The surface covered by the binder, on the target Protein SAMN02910297_01267, combined hydrophobic side chains from several strands with a neighbouring helix and a loop bearing proline and arginine. The binder was a 65-residue miniprotein. All structures, and all changes in binding described here, were estimated by computation rather than measured.

Target sequence: MLNEDDGKYLLSIAKDAIETYLKENRIIDTPSDSPNHLKEELGVFVTLNKYNDLRGCIGYPEPTYPLIDAVISSAISAATRDPRFPEVDERELDSLDYEITVLSKPELIEVEKPIDYLDNIVIGEDGLIVERGFYRGLLLPQVAPEHNMDKEEFLSHTCLKAGLRQDAWLDEDIKVYKFQGQIFK

Starting binder sequence: RFYKINLDNFELLRSFDYGNLHIYLVRDKDGKRYAAVVDEDGKSFAFFVDDPDEDIIIYLAQYLF

In silico complex, binder last:
């Protein structure tokens, strides 16, 4: 989990990346003094809003690249390569509001018995991934509270998302992961 | 709440549907690939695509919707 100073740093990097690209046609380098924990591979989205409306949003849903590099690339593409919007103009820069969503690495929930999953899931904080062989399904952290699901329902619906039986999470060959999303703005 | 996908500056590589999601795999002028996803209610998002496999794109789209 990143702290508030990490979020402020990433927001400043996203802003710098966009401004430098638009003003100088140059992609900034990862700062040499950036904290090492921000070089961890994490999923991330950079969202640009203008007057409370979406202006662009691009990211890496999977943790493939170092977070700070992914922020730089995502920021520039959110501003200039989102097929839903025209490229951001330099004159718009002062009107942009920045938001960064960081996705934690999925953590395997290790339990002795399947019923013990219920003690390891926090509704409203955890997203779930269920995996069995090639079957994989995911529900975001907000899904359970938005649909008034309890933990058992949350697990069951994640199994359905994977194309499995609702009760597959009770089987011994299932893998259940949890992850979180942090929003900085 | 209506989002219009403008592909004039992108090469459309594939389009396909999954449930109520309409998915467009596109490539920009520098060769980077994106999936643009729109549901029937007009909610949408876009993300970088490293692996153009349809099943992977669908999995990632569900991750975000």
């Amino acid at each position: 989990m990143l702290n508030e100073d990490d979020g402020k740093y990433l927001l400043s990097i996203a802003k710098d990346a966009i401004e430098t690209y638009l003003k100088e046609n140059r992609i900034i380098d990862t700062p040499s003094d950036s904290p090492n924990h921000l070089k961890e591979e994490l999923g991330v989205f950079v969202t640009l809003n203008k007057y409370n409306d979406l202006r662009g949003c691009i990211g890496y849903p999977e943790p493939t690249y170092p977070l700070i590099d992914a922020v730089i690339s995502s920021a520039i593409s959110a501003a200039t390569r989102d097929p839903r919007f025209p490229e951001v103009d330099e004159r718009e820069l002062d009107s942009l509001d920045y938001e960064i969503t960081v996705l934690s690495k999925p953590e395997l929930i290790e339990v002795e018995k399947p019923i013990d999953y219920l003690d390891n899931i926090v509704i409203g904080e955890d997203g779930l991934i269920v995996e069995r062989g090639f079957y994989r399904g995911l529900l975001l952290p907000q899904v359970a509270p938005e649909h008034n699901m309890d933990k058992e329902e949350f697990l069951s619906h994640t199994c359905l998302k994977a194309g499995l039986r609702q009760d597959a999470w009770l089987d011994e060959d299932i893998k259940v992961y949890k992850f979180q999303g942090q929003i900085f703005k | 709440r209506f989002y219009k996908i403008n592909l004039d500056n992108f090469e459309l590589l594939r389009s396909f549907d999954y449930g109520n999601l309409h998915i467009y795999l596109v490539r920009d002028k520098d060769g980077k690939r994106y999936a643009a996803v729109v549901d029937e209610d007009g909610k949408s998002f876009a993300f970088f695509v490293d692996d153009p496999d349809e099943d992977i794109i669908i999995y990632l789209a569900q991750y975000l919707f």

In trial 1, when phenylalanine 45 to tryptophan and aspartate 50 to tyrosine were introduced into the starting binder, predicted binding declined sharply. Binder Phe45, on strand 4, had only grazed target Arg84, whereas loop residue Asp50 had hydrogen-bonded to target Tyr65. Losing that bond may have mattered, but the variant could not be placed reliably. The starting design remained the current lead.

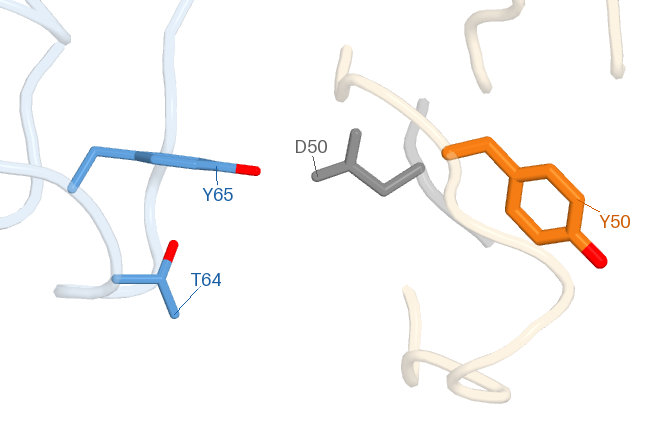
Aspartate 50 to tyrosine beside target Thr64 and Tyr65, with the old side chain gray, the new one orange and target residues blue. Each close-up shows one of several predicted models, with close polar atoms joined by dashes; some don't hold up in repeat predictions, and the text doesn't count them.

In trial 2, the aspartate 28 to lysine variant was expected to bind far more weakly than the current lead. Binder Asp28, on strand 2, had formed a salt bridge with target Arg81. No dependable pose emerged, but the charge reversal presumably turned attraction into repulsion.

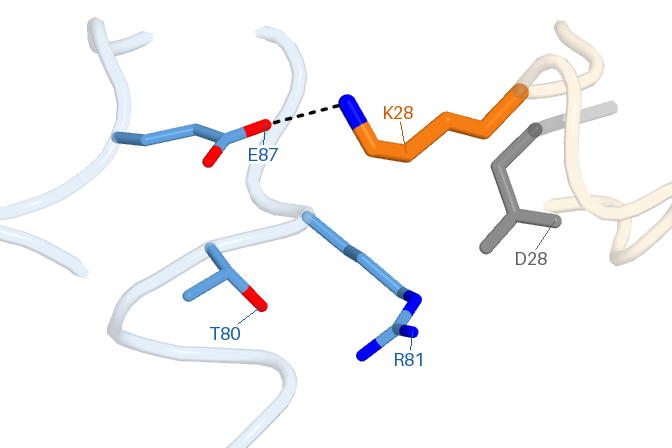
Aspartate 28 to lysine, with target Thr80, Arg81 and Glu87.

In trial 3, the variant combining leucine 7 to tryptophan, phenylalanine 10 to tryptophan, tyrosine 34 to valine and tyrosine 63 to leucine was a weaker predicted binder. Binder Leu7 had lacked stable contacts, but Phe10 had rested on target residues 81 to 83, Tyr34 had hydrogen-bonded to target Ser77, and Tyr63 had met target Pro61, Leu103, Leu138 and Phe179. Altering these aromatics probably disturbed packing, although the new pose was uncertain.

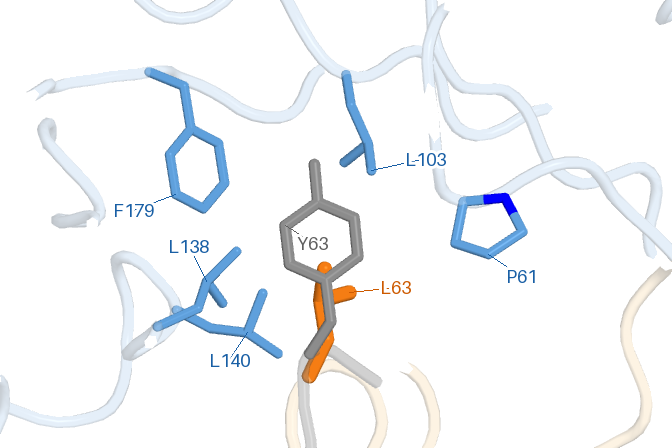
Tyrosine 63 to leucine, with target Pro61, Leu103, Leu138, Leu140 and Phe179.

With phenylalanine 45 to tyrosine and leucine 64 to phenylalanine, in trial 4, the modelled complex seemed much more loosely bound. Binder Leu64 had leaned on the target's Phe45, while the binder's own Phe45 had made little contact. Without a reliable pose, neither the added hydroxyl nor the added bulk could be blamed.

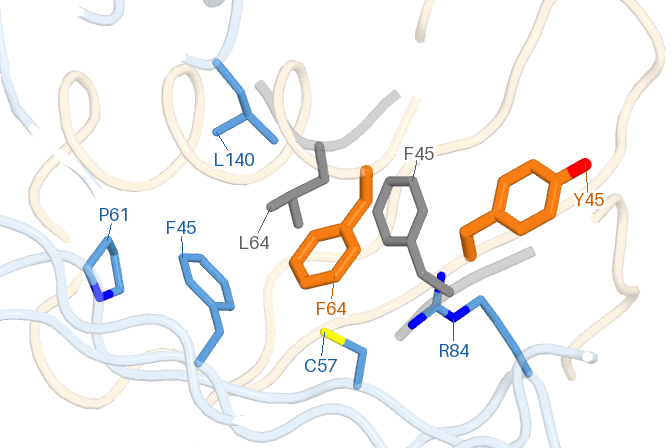
Leucine 64 to phenylalanine and phenylalanine 45 to tyrosine, with target Phe45, Cys57, Pro61, Arg84 and Leu140.

When trial 5 introduced isoleucine 5 to methionine, tyrosine 34 to arginine, serine 44 to aspartate and phenylalanine 45 to aspartate, predicted binding fell steeply. Binder Tyr34 had lain against target Ile58 and Arg81, and Ser44 had hydrogen-bonded to target Arg84; the other two positions were peripheral. The pose was unresolved, but an arginine beside target Arg81 was one plausible liability.

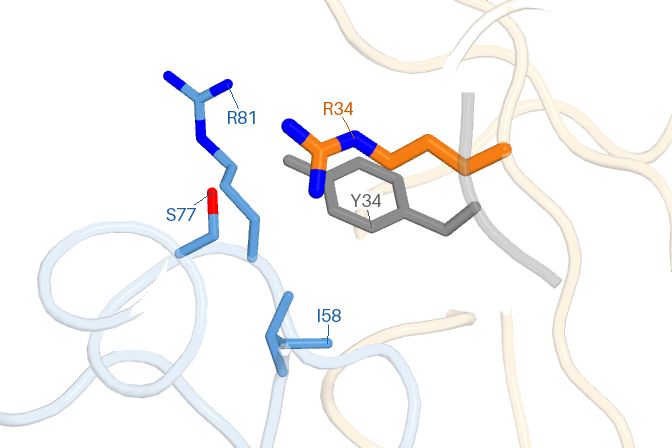
Tyrosine 34 to arginine, laid onto the earlier design's pose, with target Ile58, Ser77 and Arg81.

In trial 6, the variant with phenylalanine 48 to isoleucine and tyrosine 63 to phenylalanine was expected to bind more strongly, and became the current lead. Binder Ile48, whose branched side chain suits a strand, kept the backbone hydrogen bond to target Gly59 and the packing against Ile58 and Tyr60. It no longer reached target Ser77 or Ser73, and the latter now hydrogen-bonded to binder Lys32. On the binder's helix, Phe63 still met target Pro61, Leu103 and Leu138, a nonpolar patch that may prefer a ring without a hydroxyl. Neither substitution was tested alone.

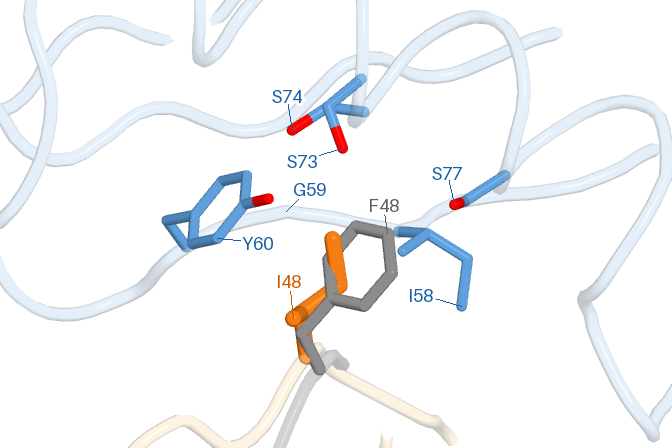
Phenylalanine 48 to isoleucine, with target Ile58, Gly59, Tyr60, Ser73 and Ser77.

In trial 7, asparagine 6 to aspartate with phenylalanine 63 to proline gave a far weaker predicted binder. Binder Asn6 had bonded to target Pro83 through its backbone, which aspartate could in principle also do. Proline removed the ring from the nonpolar patch and may have distorted the helix, though no trustworthy pose showed this.

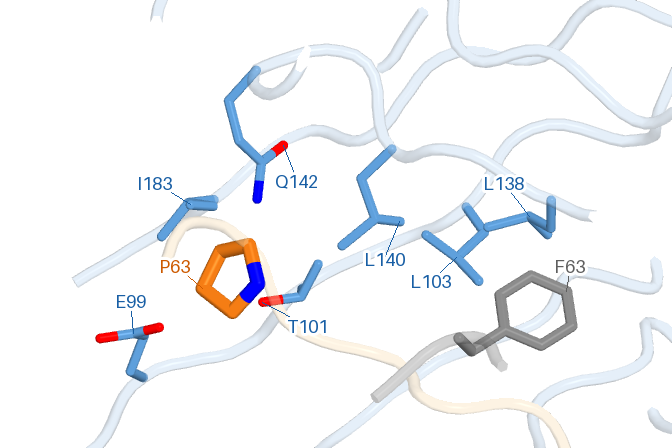
Phenylalanine 63 to proline, laid onto the earlier design's pose, with target Leu103, Leu138, Leu140 and Gln142.

With leucine 64 to tyrosine, in trial 8, the modelled complex seemed more tightly bound, and the substitution was kept. Binder Leu64 had touched target Phe45, yet Tyr64 found no consistent partner. Binder Gln62 gained a hydrogen bond to the backbone of target Leu138, so the benefit may have been indirect.

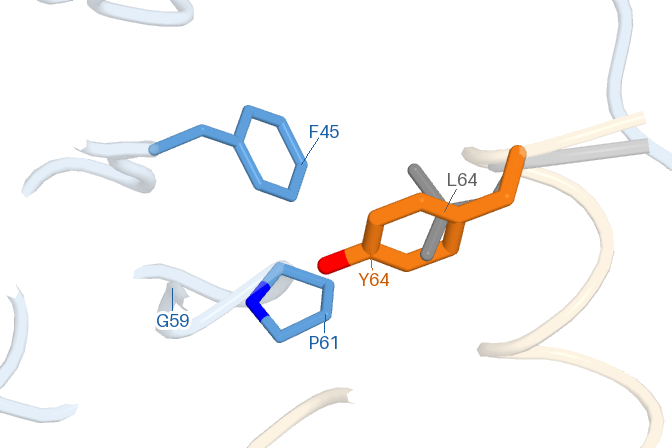
Leucine 64 to tyrosine, with target Phe45, Gly59 and Pro61.

When aspartate 50 to tryptophan was introduced in trial 9, predicted binding dropped markedly. The carboxylate that had bonded to target Tyr65 was gone, and the variant had no well-defined placement. Together with trial 1, this suggested that the site suits a small hydrogen-bond acceptor better than a bulky aromatic.

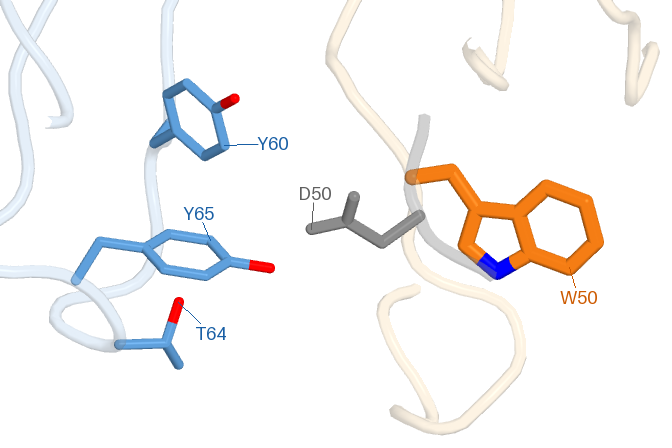
Aspartate 50 to tryptophan, with target Tyr60, Thr64 and Tyr65.

In trial 10, the variant carrying arginine 1 to methionine, isoleucine 5 to leucine, tyrosine 64 to leucine and phenylalanine 65 to isoleucine was expected to bind more weakly. Binder position 5 loosened its contact with target Pro83, and position 65 lost a backbone hydrogen bond to target Lys161. Positions 1 and 64 had no lasting contacts before or after, although undoing trial 8 probably contributed.

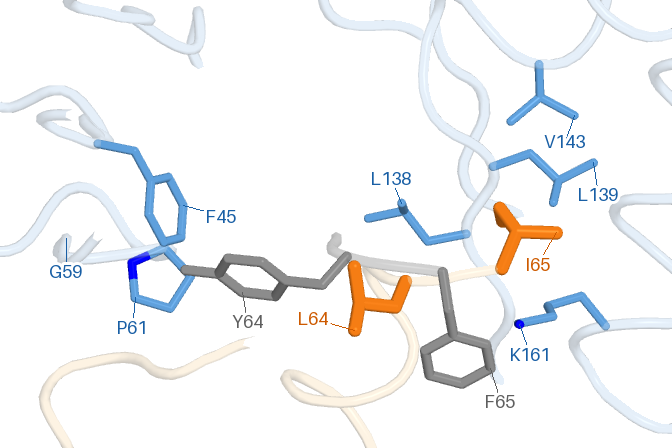
Phenylalanine 65 to isoleucine and tyrosine 64 to leucine, with target Phe45, Leu139, Val143 and Lys161.

In trial 11, asparagine 6 to methionine, phenylalanine 45 to tyrosine, phenylalanine 47 to tyrosine and leucine 60 to valine produced a much weaker predicted binder. The binder shifted: its Met6 lacked the backbone bond to target Pro83, Tyr47 left target Pro61, and the shorter Val60 kept target Pro61 but lost Glu62. Binder Tyr45 remained marginal. The losses were too dispersed to assign to one substitution.

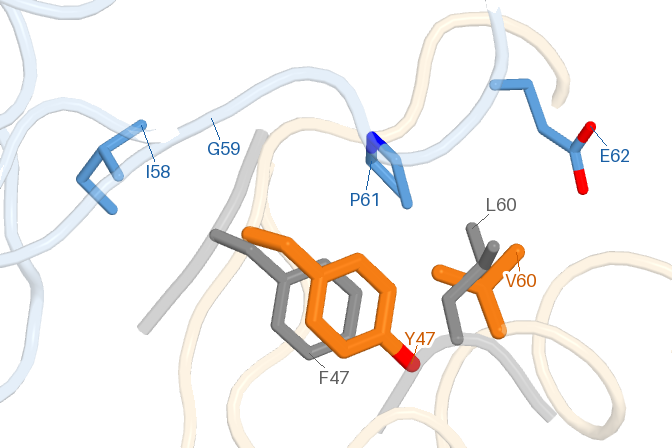
Phenylalanine 47 to tyrosine and leucine 60 to valine, with target Ile58, Gly59, Pro61 and Glu62.

With isoleucine 5 to leucine, tyrosine 59 to valine, phenylalanine 63 to isoleucine and tyrosine 64 to lysine, in trial 12, the modelled complex seemed far looser. Binder Tyr59 had covered target Ile129 and residues 136 to 138, adjoining the patch under binder Phe63. Smaller, β-branched residues would be likely to cover less surface and suit the helix poorly, but the variant's position could not be established.

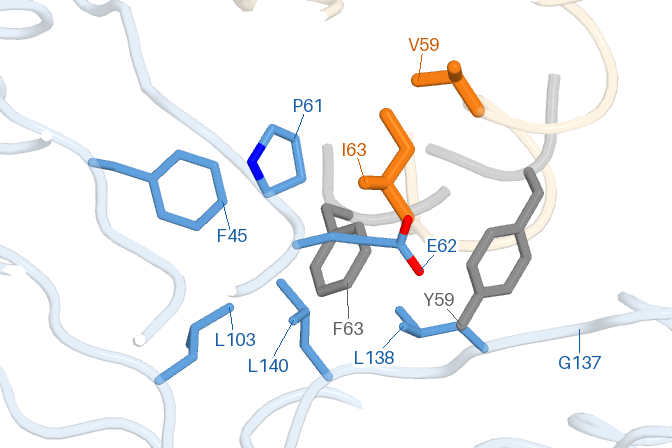
Tyrosine 59 to valine and phenylalanine 63 to isoleucine, laid onto the earlier design's pose, with target Pro61, Leu103, Gly137 and Leu138.

When lysine 32 to glutamine and isoleucine 57 to alanine entered the current lead in trial 13, predicted binding declined greatly. Binder Gln32, on strand 3, lost the hydrogen bond to target Ser73. Position 57 engaged the target in neither form, but alanine may have weakened the helix's packing within the binder.

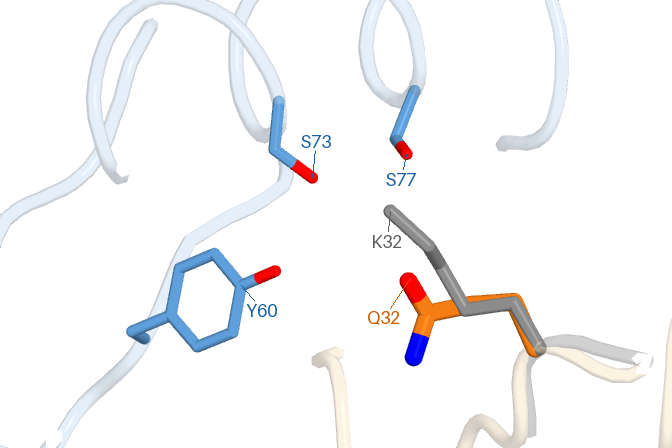
Lysine 32 to glutamine, with target Tyr60, Ser73 and Ser77.

In trial 14, the variant with isoleucine 5 to leucine, serine 15 to glutamate, lysine 32 to glutamine and leucine 60 to lysine was expected to bind more strongly, and all four were carried forward. Binder Leu5 stayed on target Pro83, while Glu15 and Gln32 had no regular partners. Binder Lys60 retained target Pro61 but showed no salt bridge to Glu62. The gain may have arisen elsewhere, since binder Lys43 now paired with target Glu146, binder Ala36 reached target Pro83, and binder Phe45 met target Leu140. The presence of Gln32 here pointed to Ala57 as the likelier problem in trial 13.

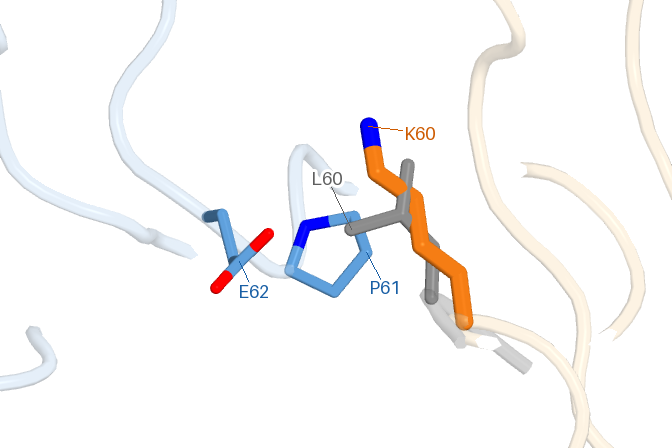
Leucine 60 to lysine, with target Pro61 and Glu62.

In trial 15, tyrosine 3 to aspartate, leucine 5 to tyrosine, aspartate 30 to tryptophan and phenylalanine 63 to leucine made a far weaker predicted binder. Binder Tyr5 still met target Pro83, but Asp3 lost target Arg84, and Trp30 replaced a salt bridge to target Arg81 with simple packing. Binder Leu63 gave up target Glu62 and Leu140, including a backbone hydrogen bond to the latter. Any of these losses could have contributed.

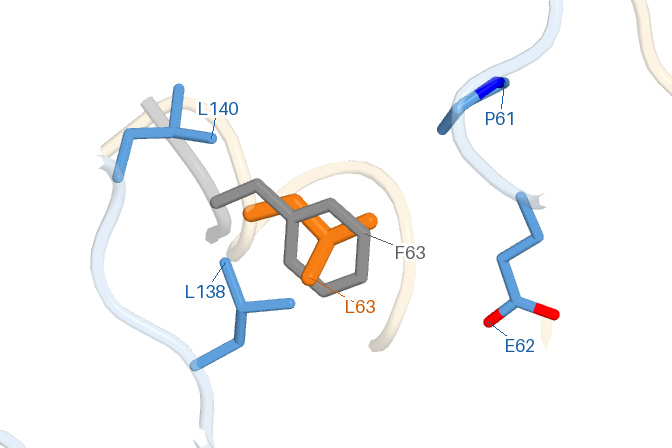
Phenylalanine 63 to leucine, with target Pro61, Glu62, Leu138 and Leu140.

With arginine 14 to lysine, in trial 16, the modelled complex seemed much more loosely bound. Neither residue, on binder strand 1, held a contact with the target. Binder Tyr34 lost packing against target Ile58 and Ser77, but the contacts did not explain how so conservative a change had this effect.

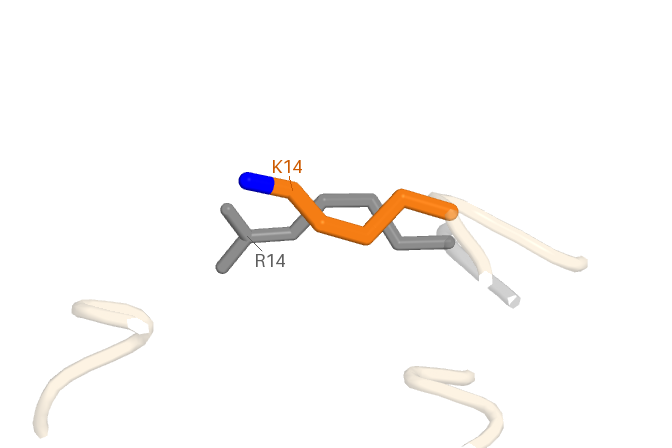
Arginine 14 to lysine, with no target residue near enough to draw.

The best design overall was that of trial 14, which also carried the substitutions of trials 6 and 8. It had a confidently modelled interface and was predicted to bind far better than the start.

Final binder sequence: RFYKLNLDNFELLREFDYGNLHIYLVRDKDGQRYAAVVDEDGKSFAFIVDDPDEDIIIYKAQFYF

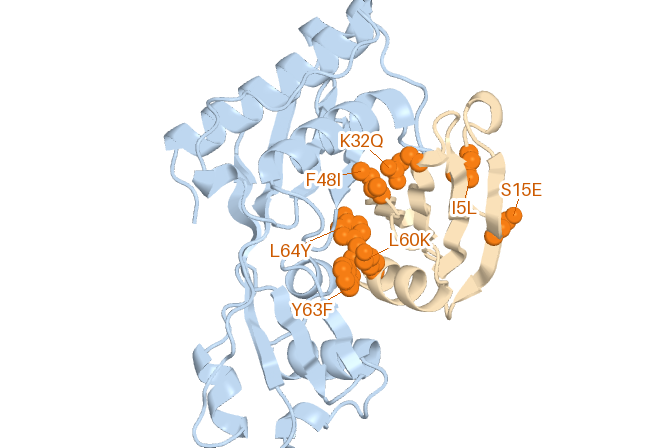
The whole final complex, with the target pale blue, the binder pale orange and side chains that differ from the start as orange spheres.

The predictions favored a binder with acidic residues at positions 28 and 30 to pair with target Arg81, and aromatics at 10 and 34 to pack against it. Target Pro83 was met by an aliphatic side chain at binder position 5 and by the backbone at 6. On and just beyond binder strand 4, they favored Phe47 against target Pro61, a hydrophobic residue at 48 with its backbone bonded to target Gly59, and the polar Lys43, Ser44 and Asp50 facing target Glu146, Arg84 and Tyr65, respectively. Near the binder's C-terminus, they favored the rings of Tyr59, Phe63 and Tyr64, which in the final model lay along target residues 136 to 142.

The predictions disfavored a positive charge at binder position 28 and a large aromatic at 50. Less certainly, because the substitutions came in combinations, they also disfavored replacing binder Phe45 or removing the rings at 34, 59 and 63. Even binder residues away from the interface, such as Arg14, could not be assumed free to vary.